Biochemist: The target is 3-hydroxybutyryl-CoA dehydrogenase from Chloroflexota, possibly a single domain: MKVAIAGERPFVQEIGKLCVEAGHDTVVYLVEDFHSAVQSGWAMPEAANADVAIELHNETAASKEELLVSLGAAIPPNALLFTSALATSVTQAASWVRNPERVIGFGVVPPIKRQGIVELAKGLLTTDETLERAMQFAATMNYESVVVADGPGLVRARTICCLINEAAGALLEGVATAADIDKAMKLGTNYPYGPLEWGDYIGLDTVLGVMNGLFNEWGEDRYRPSPMLKRLVQARKLGRKTGAGFYQYEKS

The starting binder is a nanobody: EVQLVESGGGVVQPGGSLRLSCAASGFTVSSYVMYWYRQAAGIERELIARITTEGTTNYVDSVKGRFTISRDNSENTMYLQMNSLRAEDTGLYYCAKSENKNASYLELIWGQGTLVTVSS

Numbering runs sequentially along each chain, without an antibody scheme. Where is the site?

Structural biologist: All the structures and binding effects here are computed, not measured. The site includes a target strand around Thr26 to Tyr29, a helix bearing Gln13, Gly16 and Lys17, and a loop containing Trp42 and Ala43. The nanobody's CDR3 lies against the strand and helix, while CDR2 and nearby framework meet the loop.

Biochemist: Call the best design so far the parent. What do E99L and L106Y, in CDR3, do?

Structural biologist: They are predicted to be deleterious. Binder Glu99 has no steady contact, whereas Leu106 rests against target Gln13, Gly16, Lys17 and Val28. Tyrosine's hydroxyl may suit that patch poorly, but the variant cannot be placed reliably, and either mutation could be responsible.

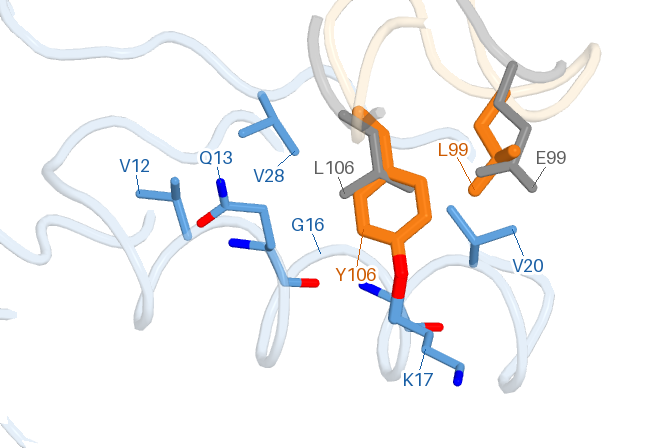
L106Y and E99L are shown with target Gln13, Lys17 and Val28, with old side chains gray, new ones orange and target residues blue. These views use one predicted model apiece and draw its polar contacts as dashes; the text goes by what most predictions agree on, which may be fewer bonds.

Biochemist: What about N100P and A103E, in the same loop?

Structural biologist: That variant underperforms in silico. In the parent, Asn100 grazes target Val20, and Ala103 forms a backbone hydrogen bond with target Thr26. The new arrangement is uncertain. Proline might distort the loop's approach to the strand, or glutamate's charge might fit badly.

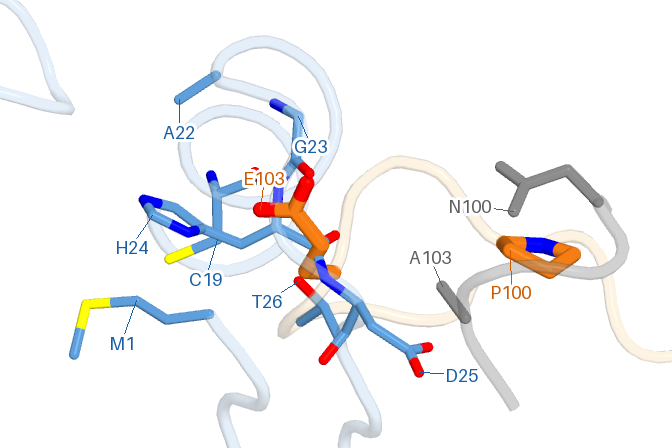
A103E and N100P are overlaid on the parent's pose, with target His24, Asp25 and Thr26.

Biochemist: And N58P with Y59T, in CDR2?

Structural biologist: The modelled interaction gets weaker. Binder Asn58 lies against target Trp42, and the backbone of Tyr59 hydrogen-bonds to that tryptophan. No dependable pose emerges afterwards. Proline restricts the backbone and could misalign the neighbouring bond, though threonine may contribute too.

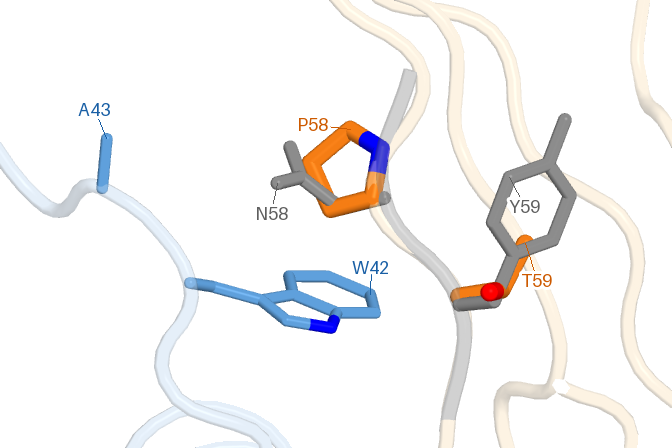
N58P and Y59T are superimposed on the parent's pose beside target Trp42 and Ala43.

Biochemist: How do N100H, S104R and L106H fare in CDR3?

Structural biologist: Together they are predicted to be damaging. The parent's Ser104 pairs backbones with target Val28, Leu106 covers that valine and the helix, and Asn100 is peripheral. The variant's contacts are unresolved, but arginine could crowd the strand pairing, and histidine is a polar substitute for leucine.

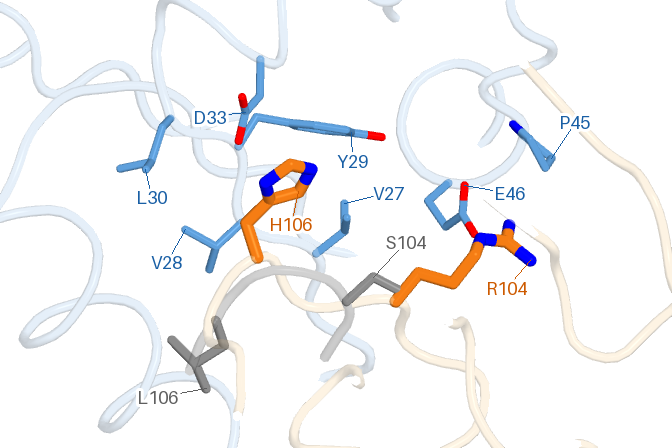
L106H and S104R are laid onto the parent's pose, with target Val27, Val28, Tyr29 and Glu46.

Biochemist: What happens with N58E and S104T?

Structural biologist: This pair is predicted to be beneficial, and the variant becomes the parent. Binder Glu58 retains the contact with target Trp42 and adds a hydrogen bond to the Ala43 backbone. Binder Thr104 keeps the backbone bond to target Val28 and now touches Val27, although Leu106 loses target Gln13. Glutamate reaches further than asparagine, and threonine adds a methyl group and favors strands, so either could help.

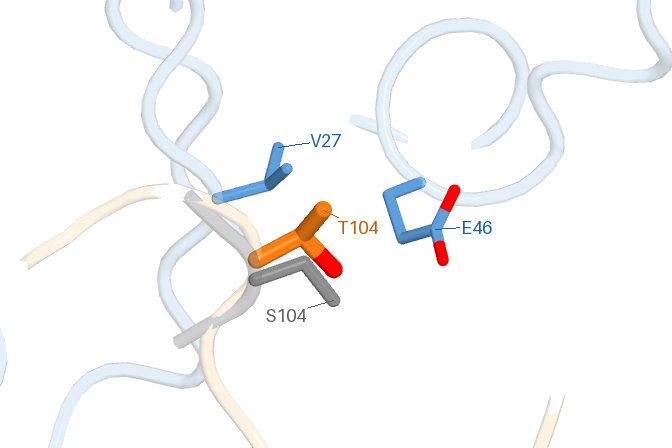
S104T is shown with target Val27 and Glu46.

Biochemist: And Y59L alone, in CDR2?

Structural biologist: It outperforms the parent in silico and is carried forward. Leucine makes the same backbone hydrogen bond to target Trp42 as tyrosine. Elsewhere, binder Val60 gains contact with Trp42, and Thr104 adds a backbone bond to target Thr26. The benefit may therefore be indirect, through how the nanobody settles onto the site.

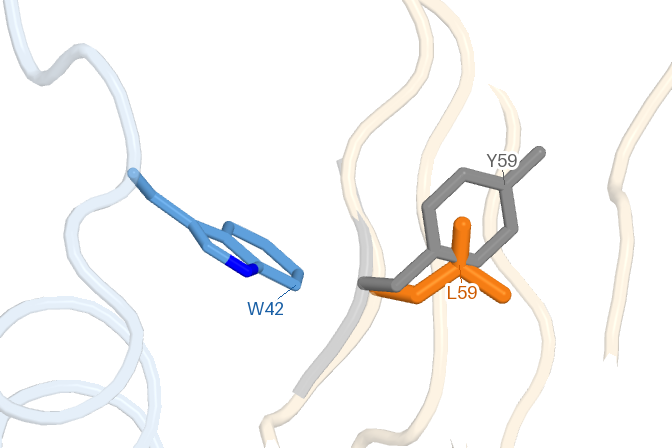
Y59L is shown beside target Trp42.

Biochemist: What comes of E58H and A103N?

Structural biologist: They are predicted to be strongly deleterious. The parent's Glu58 engages target Trp42 and Ala43, while Ala103 rests on target Thr26. The variant has no trustworthy placement. Histidine may fail to reproduce glutamate's hydrogen bond, or asparagine may be too large beside the strand.

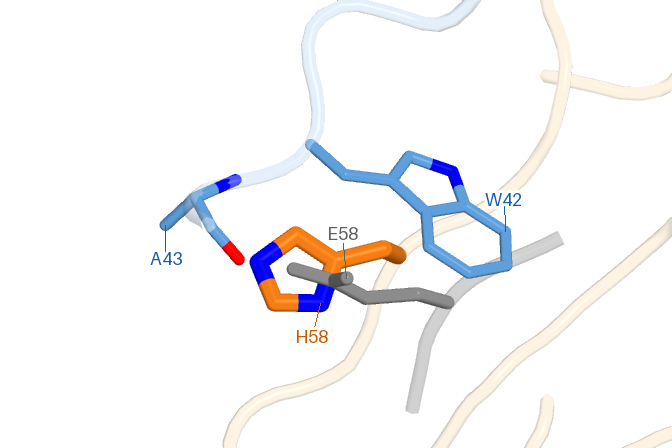
E58H is shown with target Trp42 and Ala43.

Biochemist: How about R50F, in CDR2?

Structural biologist: The modelled interaction gets much weaker. Binder Arg50 lies against target Trp42 and hydrogen-bonds to the Ala43 backbone. Phenylalanine offers a flat surface but neither a side-chain hydrogen-bond donor nor a charge. That plausibly explains the loss, although where its ring would sit is unclear.

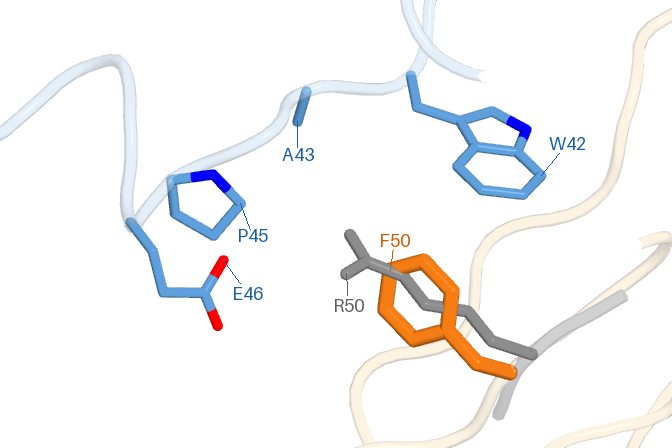
R50F is shown with target Trp42, Ala43, Pro45 and Glu46.

Biochemist: And E58W, L59W and T104V together?

Structural biologist: That variant underperforms badly in silico. In the parent, Glu58 and Leu59 hold the target's Trp42 loop, and Thr104 runs along target Thr26 to Val28. Two tryptophans might overcrowd the loop, while valine removes threonine's hydroxyl. With three mutations and no reliable pose, the cause stays open.

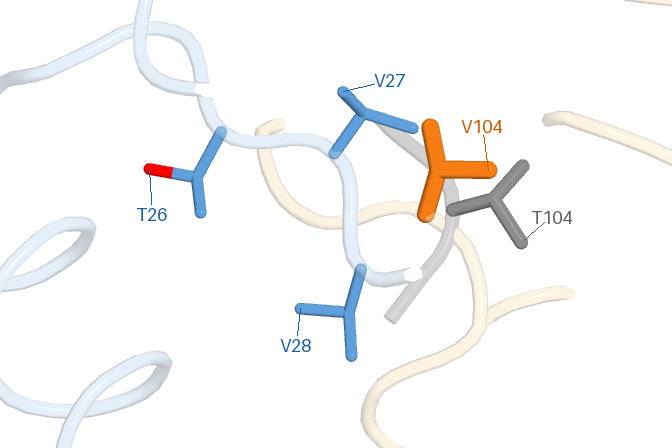
T104V is shown with target Thr26, Val27 and Val28.

Biochemist: What do E58N, N100Y and L106H do?

Structural biologist: They are predicted to be severely damaging. In this parent, Leu106 touches target Arg9, Gln13, Val28 and Leu30, Glu58 bonds to target Ala43, and Asn100 brushes target Val20. The new contacts are uncertain. Asparagine may forfeit the Ala43 bond and histidine may pack poorly, while tyrosine's part is unknown.

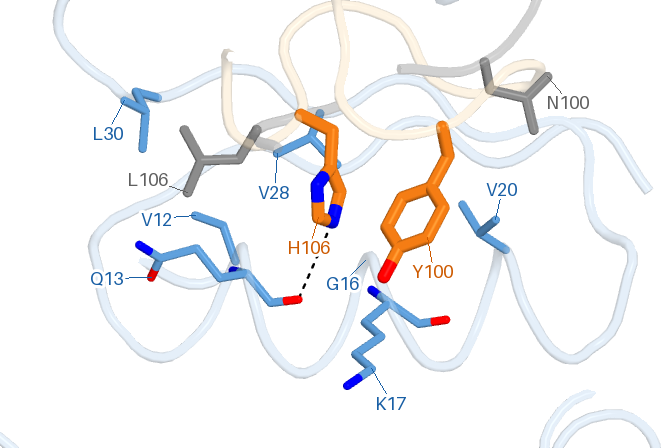
L106H and N100Y are shown with target Gln13, Val20, Val28 and Leu30.

Biochemist: What about T52L in CDR2, with Y105M and L106F in CDR3?

Structural biologist: The modelled interaction gets much stronger, making this the parent. Binder Leu52 reaches target Pro45, where threonine has no steady contact. Met105 lies on target Val27 and Tyr29, replacing tyrosine's contacts with Val20 and Val28. Phe106 keeps target Gln13 and Val28 and trades Arg9 and Leu30 for Gly16, Lys17 and Val20. Glycine has no side chain, which may leave room for the ring.

Binder Glu58 and Asn102 also gain hydrogen bonds to the target backbone at Met44 and Val20 respectively, while framework contacts with target Asp33 disappear. Better hydrophobic fit is a reasonable inference, but no single mutation can take the credit.

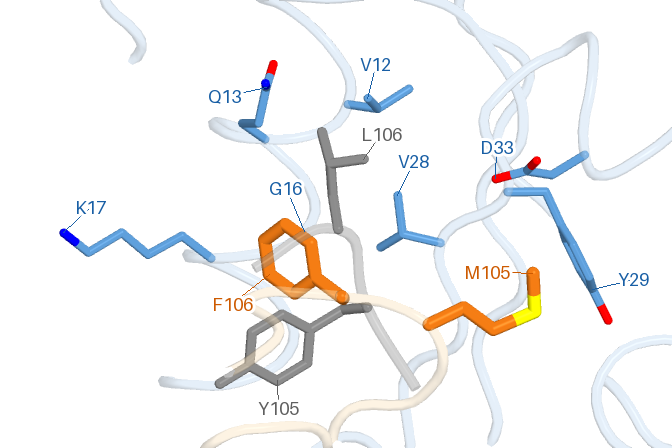
L106F and Y105M are shown with target Gln13, Gly16, Lys17, Val28 and Tyr29.

Biochemist: How do E99L and N100R fare?

Structural biologist: They underperform by a wide margin in silico. Binder position 99 has no steady contact either way, and Arg100 touches target Val20 as asparagine does. Elsewhere, the framework regains target Asp33, but the Pro45 contact and the hydrogen bonds to target Met44 and Val20 are lost. This suggests an unfavorable shift of the whole nanobody.

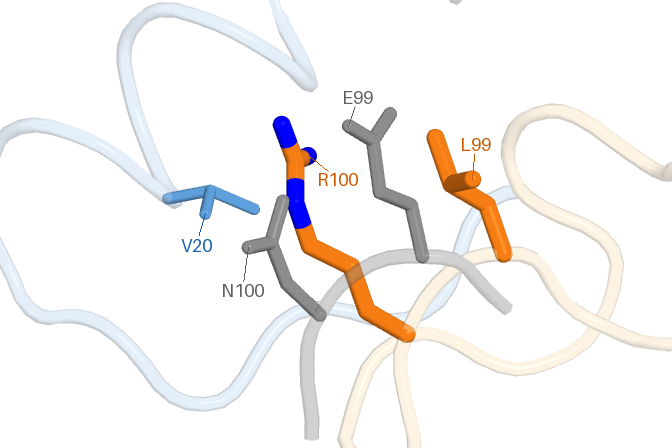
N100R and E99L are shown with target Val20.

Biochemist: And E58N, T104K, M105Y and F106L?

Structural biologist: That combination is predicted to be highly deleterious. Binder Asn58 still touches target Trp42 but loses the bonds to Ala43 and Met44, and Leu106 lacks phenylalanine's reach to target Val20. Lys104 preserves threonine's contacts, and Tyr105 adds target Val28 to methionine's. Binder Leu52 and Asn102 also lose contacts. The smaller side chains at 58 and 106 are plausible causes, though neither is isolated.

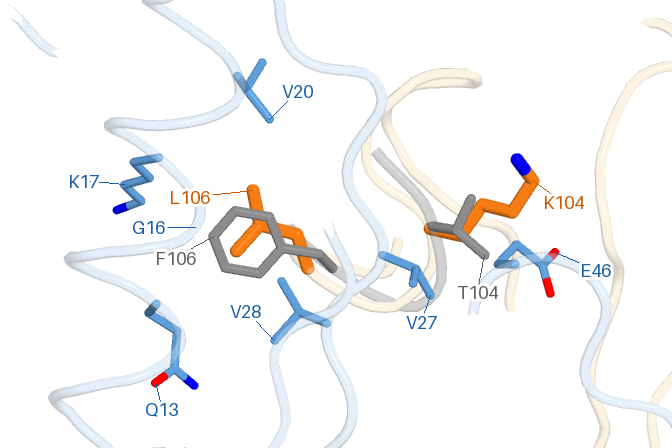
F106L and T104K are shown with target Lys17, Val20, Val27, Val28 and Glu46.

Biochemist: What happens with E54D in CDR2, plus S98D, E99L and N100R in CDR3?

Structural biologist: The set is predicted to be advantageous and is kept. Binder positions 54, 98 and 99 have no steady contact before or after. Arg100 only skims target Val20, which Asn100 rests against, and binder Asn102 loses bonds to target Val20 and His24. The contacts do not explain the gain. Since E99L and N100R alone underperform on the same parent, one or both aspartates appear to make the difference, perhaps through loop shape or charge balance.

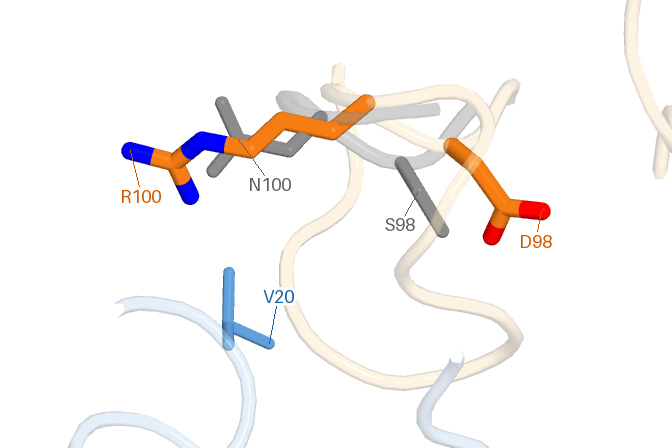
N100R and S98D are shown with target Val20.

Biochemist: Which design is best overall?

Structural biologist: That variant, which far outperforms the start in silico and has a confidently predicted interface. It carries T52L, E54D, N58E, Y59L, S98D, E99L, N100R, S104T, Y105M and L106F: EVQLVESGGGVVQPGGSLRLSCAASGFTVSSYVMYWYRQAAGIERELIARILTDGTTELVDSVKGRFTISRDNSENTMYLQMNSLRAEDTGLYYCAKDLRKNATMFELIWGQGTLVTVSS

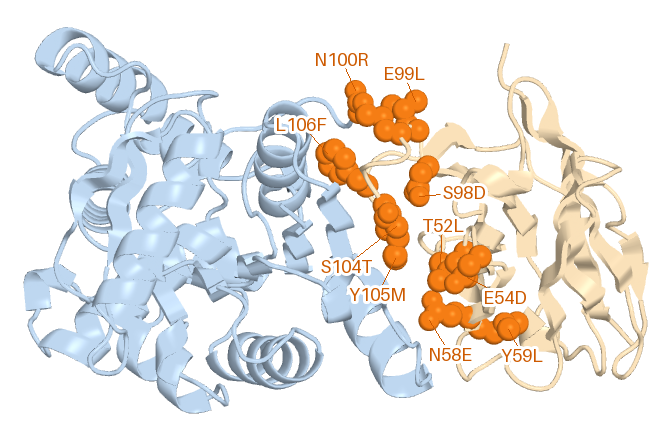
The whole final complex is shown with the target pale blue, the binder pale orange and side chains differing from the start as orange spheres.

Biochemist: So what does this target want from a binder?

Structural biologist: Around target Trp42, the predictions favor long side chains that combine packing with polar bonds. Binder Arg50 and Glu58 both lie against the tryptophan, with Arg50 forming a salt bridge to target Glu46 and Glu58 bonding to the backbone of target Ala43 and Met44. Leucine is favored over tyrosine at 59, Leu52 covers target Pro45, and framework Asp61 and Lys64 hold target Ser40.

In CDR3, they favor backbone pairing of Asn102 and Thr104 with the target strand, followed by nonpolar side chains: Met105 on target Tyr29, and Phe106 between the helix and target Val28.

The predictions argue against phenylalanine at 50, and against E99L with N100R unless the aspartate mutations accompany them. More tentatively, because these appear only in combinations, they disfavor proline at 58 or 100, other replacements for Glu58, larger polar residues at 103, and histidine or tyrosine at 106.